# Mutations in a Minibinder Against a Pentatricopeptide Repeat Protein

The target is a pentatricopeptide repeat-containing protein from Poales.

Target sequence: MLRFGTQLHARISKNGLYASNTFVCNSFISLYANCGLTDESEQVFHEMPKRDVISWNSVIQGLGQNGCSRKALEIAETALDSNVCNENTFIAILTSCSHAGLVVEGLNYFNLMSQKYGIEPKLDHYICAIDMLGRAGRLQQAYDLLRRMPFAADSVAWSTLLNACLIHKNITEGRSAAREL

Starting binder, the first baseline: SMTLEEAKNEYYRIVAILVNWMIQLMNMEPAGGEAAKKSPAYKALERKINKLVGRYYDIDELYVRLKAEDEAANA

Co-folded model of the target and the binder:
């Protein structure tokens, strides 16, 4: 798949078609990121003449998923400063913080999304924040957040907490999460 | 009777769909390893990709021809 993907990328570039279509460029950002080729993914992002919010979200998410969370957040700050952001931008930011254990930064972004950018956190944002707290071993905070969120917790939310409890061997929160499954 | 602009738009559409389906196929592989390649869902998507690759080669050939004709007309 990657070999054919790189052949497609090369062919459309030689035909002069590549740079004029944001959707196609965004697809290649995601392709390279899914293959762990973060340099190639970033190169697509920086070479494209016109970026939309999907372009920014794709490169942020790709960097964060590939262990380049600090670079992902640097790019995210540029997007936020340019007001090129939506709810999915904050998903990409929070998942990047979660992967890097950047709990203080992630909680700050979580609070800023409504306070500064007028974007109300949805269930997926709460699940990302719960996962971030859980991965960092802050299981009581994760549990408290899950209980306080203005959404009915689904099986994904409780499974996220349960998994963190199993990894960190927290019996009290783990028993509560297992009861809800 | 497809115009250069129509061929260009179809080219973009086919490439975007191919890349998206390839990402989906790759995401099945890590989740299930070699066993995932035997699932009906994986094989169905692989067949769709292979069929669309044929259409990609057709549109690529058409686009190259139409672009050359357009350049000759504007020389």
């Amino acid at each position: 798949m990657l070999r054919f993907g790189t052949q497609l990328h090369a062919r459309i570039s030689k035909n002069g078609l590549y740079a004029s279509n944001t959707f196609v460029c965004n697809s290649f950002i995601s392709l390279y990121a899914n293959c762990g080729l973060t340099d190639e993914s970033e190169q697509v992002f920086h070479e494209m003449p016109k970026r939309d919010v999907i372009s920014w979200n794709s490169v942020i998410q790709g960097l964060g998923q590939n262990g380049c969370s600090r670079k992902a957040l640097e790019i995210a700050e540029t997007a936020l400063d340019s007001n090129v952001c939506n709810e999915n931008t904050f998903i990409a930011i929070l998942t990047s913080c979660s992967h890097a254990g950047l709990v203080v930064e992630g909680l700050n972004y979580f609070n800023l999304m409504s306070q500064k950018y007028g974007i109300e956190p949805k269930l997926d944002h709460y699940i990302c924040a719960i996962d971030m707290l859980g991965r960092a071993g802050r299981l009581q905070q994760a549990y408290d957040l899950l209980r306080r969120m203005p959404f009915a917790a689904d099986s994904v939310a409780w499974s996220t907490l349960l998994n963190a409890c199993l990894i960190h061997k927290n019996i009290t929160e783990g028993r509560s999460a297992a009861r809800e499954l | 009777s497809m115009t250069l602009e129509e061929a260009k738009n179809e080219y973009y559409r086919i490439v975007a769909i191919l890349v998206n389906w390839m990402i989906q196929l790759m995401n099945m592989e890590p989740a299930g390893g070699e066993a995932a390649k035997k699932s009906p869902a994986y094989k169905a998507l692989e067949r769709k990709i292979n069929k669309l690759v044929g259409r990609y080669y057709d549109i690529d050939e058409l686009y190259v021809r139409l672009k050359a004709e357009d350049e000759a007309a504007n020389a």

All structures and binding effects described here are computed estimates from models, and none has been tested at the bench.

1. The first mutant carried V19I in helix 1 and Y56W in helix 3 of the binder. For this binder, V19I with Y56W was predicted to help binding, and the pair became the new baseline. I19 kept the contacts V19 had made with target S27, F28 and L31. Y56 had touched only target L8, whereas W56 also reached F4 and R11. Nearby, binder I23 gained contact with target N34, and Y57 gained a hydrogen bond to Q7. The larger nonpolar surfaces probably suited this greasy patch, though the two mutations were not separated.

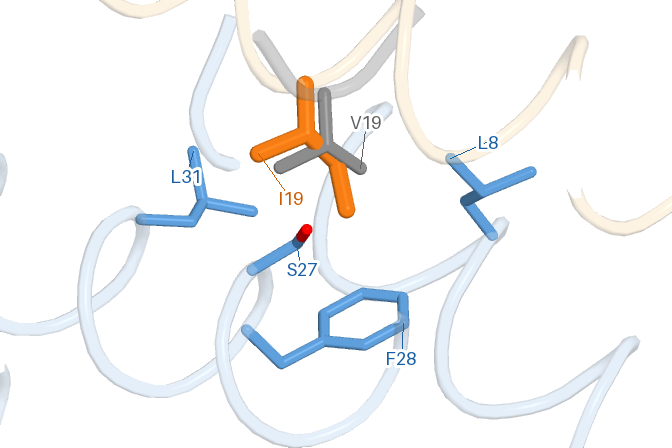
V19I is shown with the old side chain in gray, the new one in orange, and target residues L8, S27, F28 and L31 in blue. Dashes in these pictures mark polar contacts in a single prediction; only those that persist from model to model count as bonds in the text.

2. The next mutant combined M22Q and L25F, both in helix 1. Note: M22Q with L25F was expected to weaken the complex with the target, and by a wide margin, so the baseline stood. M22 had rested against target M1 and F4. Q22 lost both of those contacts and made a hydrogen bond to the backbone of M1 instead. F25 still touched M1, as L25 had. A likely reason is that a polar glutamine is a poor replacement for methionine beside nonpolar neighbors, but L25F could have contributed.

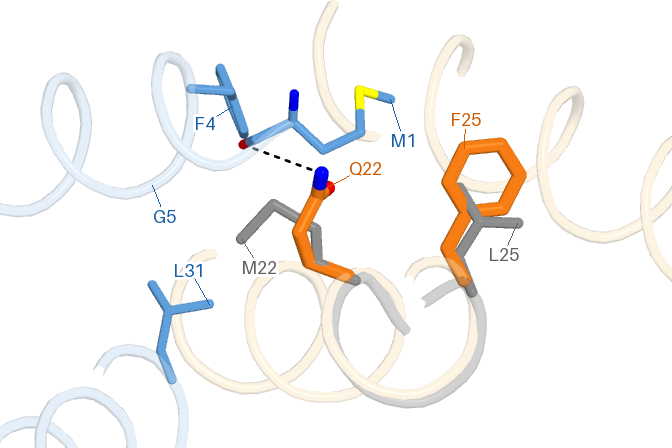
M22Q and L25F are drawn with target residues M1, F4, G5 and L31.

3. This mutant paired Y12E in helix 1 with V53A in helix 3. With Y12E and V53A installed, the binder was predicted to prove about equivalent, and the baseline was kept. Y12 had contacted target I12, L17, N21 and V24, with hydrogen bonds to S20 and to the backbone of L17. E12 gave up I12 and L17 but held S20 and added a hydrogen bond to N21. A53 still touched target F4, as V53 had. New polar contacts may have offset the lost nonpolar ones. Elsewhere, W56 gained Q7, Y57 gained F4, and K67 gained a hydrogen bond to the backbone of N15.

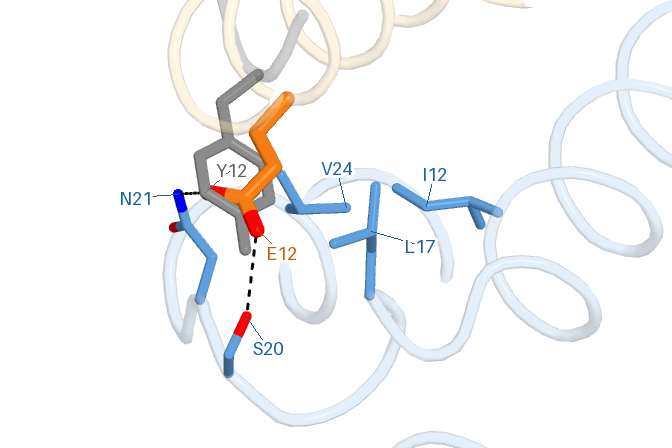
Y12E is shown near target residues I12, L17, S20, N21 and V24.

4. Here two neighboring helix 1 tyrosines changed together: Y11L and Y12V. The binder with Y11L and Y12V was predicted to bind the target far less avidly than the baseline, which was retained. In the baseline, Y11 touched target I12 and L17 and formed a hydrogen bond to N15, while Y12 had the contacts described above. The mutant's modeled placement was too uncertain to read new contacts from. Leucine and valine side chains cannot form hydrogen bonds, so losing the tyrosines' polar contacts is a plausible cause, shared between two positions.

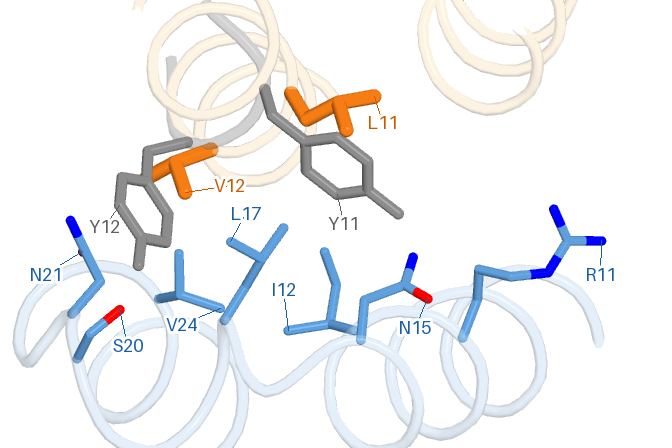
Y11L and Y12V are shown with target residues R11, I12, N15, L17, S20, N21 and V24.

5. Three mutations came together in this mutant: Y11H and I19V in helix 1, and Y63S in helix 3. For this binder, the trio was predicted to hinder binding severely, and the baseline was unchanged. Y11 had bridged target I12, L17 and N15; I19 had covered S27, F28 and L31; Y63 had touched N15 and L17. No reliable arrangement emerged for the replacements. All three side chains were smaller than those they replaced, which probably cost nonpolar contact, but the result cannot be assigned to any one of them.

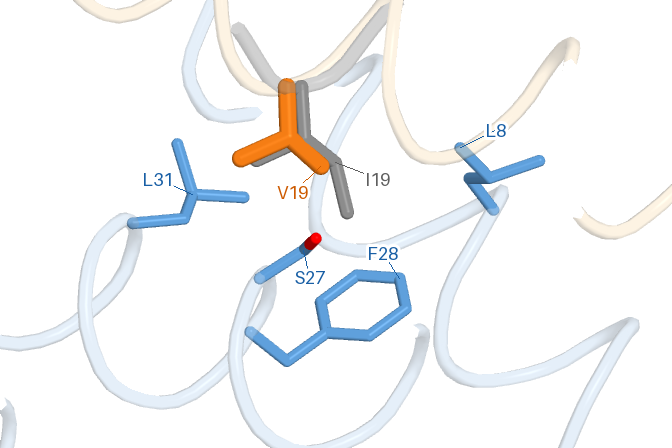
I19V is drawn with target residues L8, S27, F28 and L31.

6. This mutant had a single change, A16V, in helix 1. Note: A16V was expected to strengthen the complex with the target, and it was carried into the baseline. A16 had touched target F23, while V16 touched V24 instead. The number of neighbors did not grow, so the contacts alone say little. A modest increase in nonpolar side chain, set against another valine, is a reasonable inference for the gain.

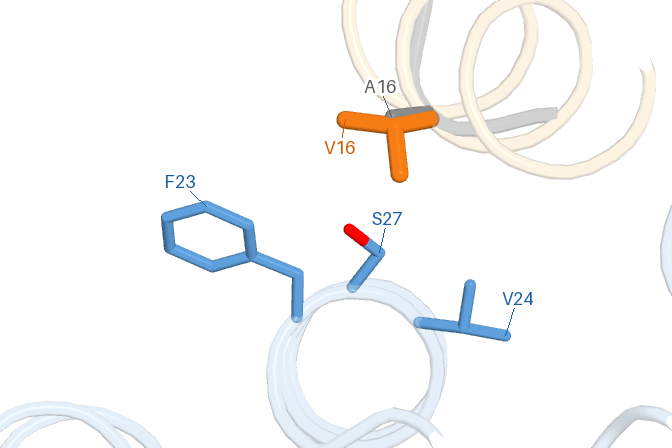
A16V is shown beside target residues F23, V24 and S27.

7. Next came V16W and M22Y, both in helix 1. With V16W and M22Y installed, the binder was predicted to prove much inferior, so V16 and M22 stayed in the baseline. W16 exchanged V16's contact with target V24 for one with F23, and added a hydrogen bond to S27. Y22 kept M22's contacts with target M1 and F4. On paper little was lost, so the contacts do not explain the drop. The bulk of the two aromatic rings may have been hard to accommodate, but which one mattered is unknown.

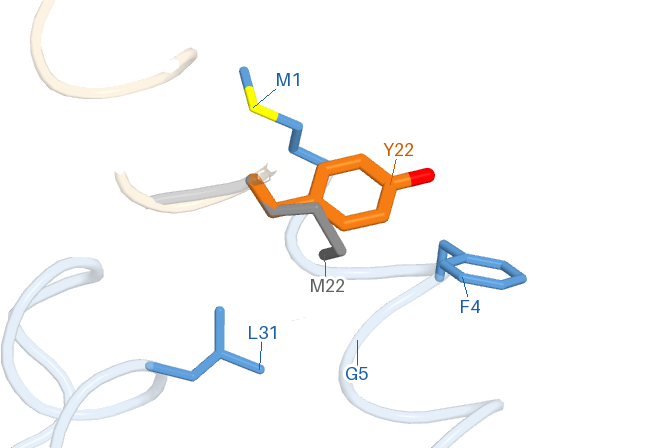
M22Y is drawn with target residues M1, F4, G5 and L31.

8. This mutant tested I19P alone, within helix 1. The binder with I19P was predicted to bind the target far less avidly than the baseline, which kept its isoleucine. I19 had contacted target L8, S27, F28 and L31, and P19 lost only F28. Losses also appeared elsewhere: Y12 from target I12, M26 from M1, and the hydrogen bond between D60 and N15. V15 gained V24 and Y57 gained F4, without making up the difference. Proline disrupts helices, which probably accounts for damage spreading beyond its own site.

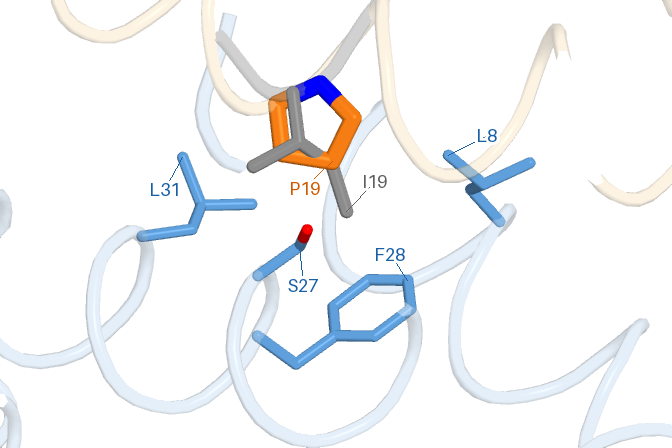
I19P is shown with target residues L8, S27, F28 and L31.

9. The change here was S39T, in a loop of the binder. For this binder, S39T was predicted to be close to binding-neutral, and the baseline carried on with serine. Neither S39 nor T39 made a lasting contact with the target. Serine and threonine are both small and polar, so a swap away from the interface would be expected to matter little.

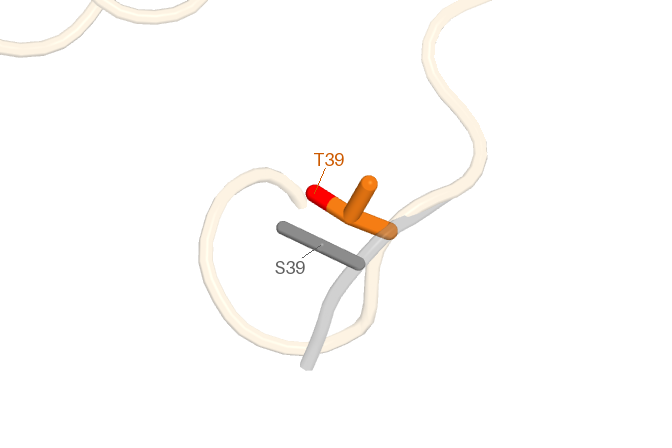
S39T is shown, with no target residue close enough to be drawn.

10. Three helix 1 mutations were combined in this mutant: Y11F, L18Y and M26F. Note: this trio was expected to weaken the complex with the target greatly, and the baseline was not replaced. Y11 had its nonpolar contacts with target I12 and L17 and its hydrogen bond to N15; L18 touched F4; M26 touched M1 and C35. The modeled pose was not dependable enough to show what replaced them. Phenylalanine lacks tyrosine's hydroxyl, so the bond to N15 could not survive, but the two added aromatic rings may also have done harm.

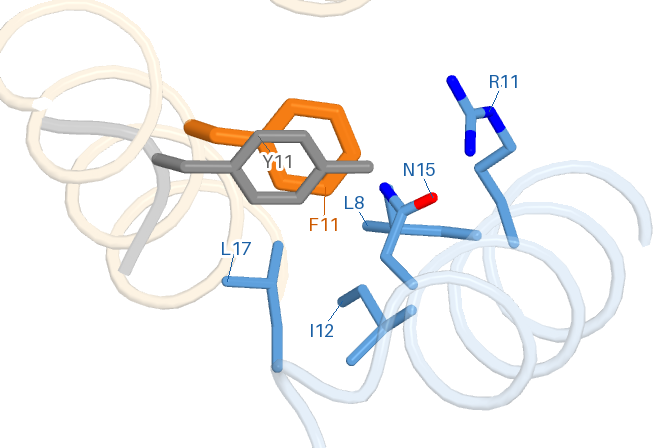
Y11F is drawn with target residues L8, R11, I12, N15 and L17.

11. This mutant put Y11F together with L25F, again in helix 1. With Y11F and L25F installed, the binder was predicted to prove far inferior, and the baseline held. This time the contacts could be read. F11 kept target I12 and L17 but lost the hydrogen bond to N15. F25 made firmer contact with target M1 than L25, which had only grazed it. Binder Y12 also lost its contact with I12. The missing hydroxyl at position 11 is the likeliest culprit, although L25F was not ruled out.

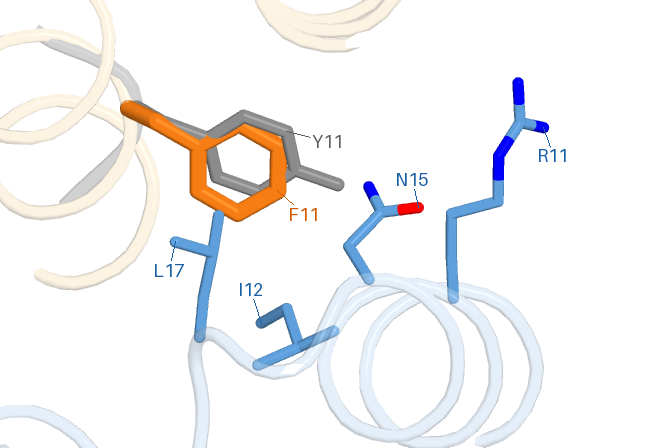
Y11F is shown with target residues R11, I12, N15 and L17.

12. A single mutation in helix 3, D60Q, made up this mutant. The binder with D60Q was predicted to bind the target far less avidly than the baseline, which retained its aspartate. D60 had formed a salt bridge with target R11 and a hydrogen bond to N15. The mutant's position on the target could not be modeled with confidence. Glutamine is polar but uncharged, so it cannot form that salt bridge, and this probably explains the loss.

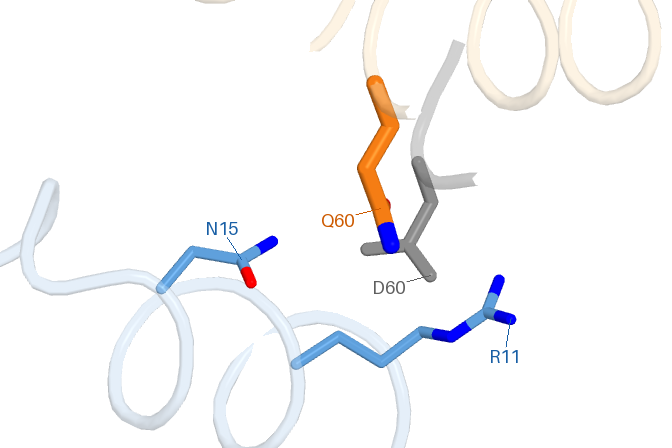
D60Q is drawn with target residues R11 and N15.

13. This mutant joined I23T in helix 1 to D60I in helix 3. For this binder, I23T with D60I was predicted to hinder binding strongly, leaving the baseline as before. I23 had contacted target S30, L31 and N34, and D60 had its charged partner R11 and its hydrogen bond to N15. The new contacts could not be trusted. Isoleucine carries no charge to pair with R11, a likely part of the problem, while the share due to the smaller, more polar T23 remains open.

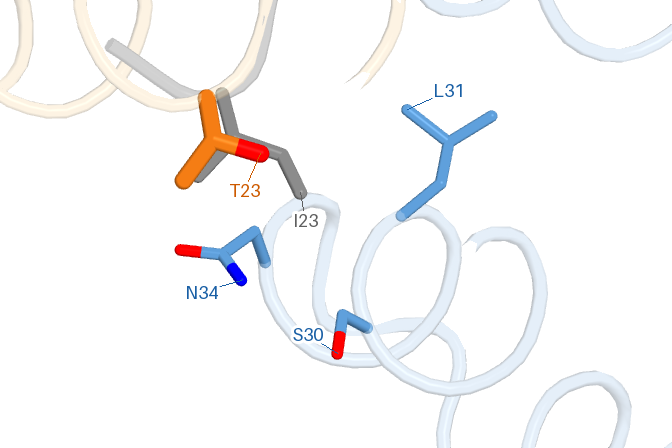
I23T, laid onto the earlier design's pose, is shown with target residues S30, L31 and N34.

14. Two more helix 1 mutations followed: Y11P and N27D. Note: Y11P with N27D was expected to weaken the complex with the target by a large amount, and the baseline was kept. Y11 had supplied contacts with target I12 and L17 and the hydrogen bond to N15, whereas N27 had only brushed N34. The model gave no trustworthy pose. Proline removes the tyrosine's ring and hydroxyl and tends to break a helix, so it is the more probable cause, though N27D was never tested alone.

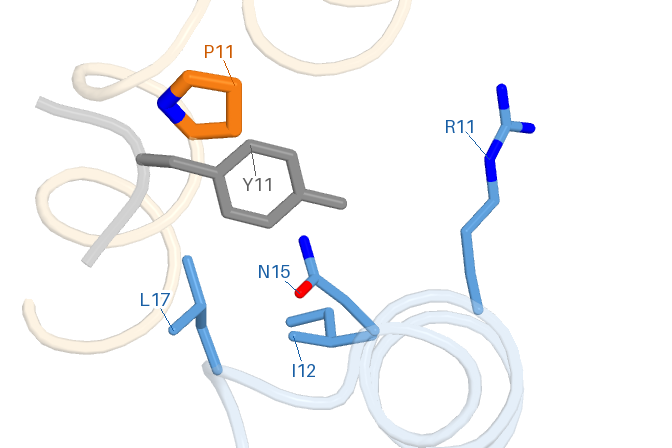
Y11P is drawn with target residues R11, I12, N15 and L17.

15. This mutant brought together P30A in helix 1 with N50D and V53K in helix 3. With P30A, N50D and V53K installed, the binder was predicted to prove superior, and it became the baseline. Positions 30 and 50 touched no target residue before or after. K53 kept V53's contact with target F4. Elsewhere, M26 gained N34, W56 gained Q7 and Y57 gained F4; D60 lost some contact with R11 but kept its salt bridge. Alanine suits a helix better than proline, which may have helped, but the three effects cannot be separated.

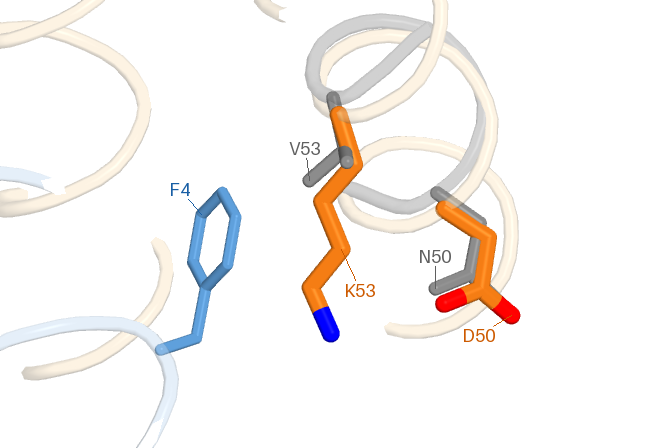
V53K and N50D are shown with target residue F4.

That last mutant was the best design overall, predicted to bind far better than the starting binder. It carries V19I, Y56W, A16V, P30A, N50D and V53K.

Final binder sequence: SMTLEEAKNEYYRIVVILINWMIQLMNMEAAGGEAAKKSPAYKALERKIDKLKGRWYDIDELYVRLKAEDEAANA

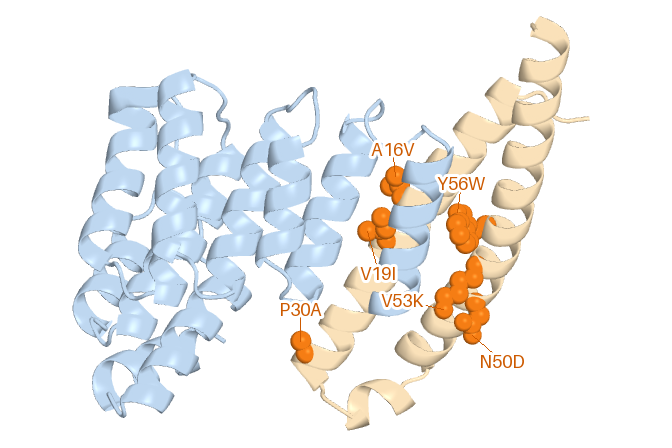
The whole final complex is shown with the target in pale blue, the binder in pale orange, and the side chains that differ from the start as orange spheres.

The predictions favor a binder that lays a nonpolar face of helix 1 on the target and anchors it with a few polar contacts. At position 11, tyrosine appears to serve both needs, touching I12 and L17 while bonding to N15. Every mutant that replaced it fared far worse, though always alongside another mutation. At position 60, aspartate is favored for its negative charge opposite R11; D60Q alone was enough to predict a large loss.

Position 19 favors isoleucine against S27, F28 and L31, and proline there should be avoided. Position 16 favors valine over alanine; tryptophan is doubtful, having failed only in company with M22Y. Tryptophan at 56 looks useful across F4, L8 and R11, though it arrived with V19I. Methionine at 22 and leucine at 25 are the safer choices near M1, since their replacements appeared only in weaker mutants.

Other positions seem more forgiving. Position 53 kept its contact with F4 as valine, alanine or lysine, and glutamate at 12 was tolerated alongside V53A. The main things to avoid are proline within helix 1, loss of the charge at 60, and loss of the tyrosine hydroxyl at 11.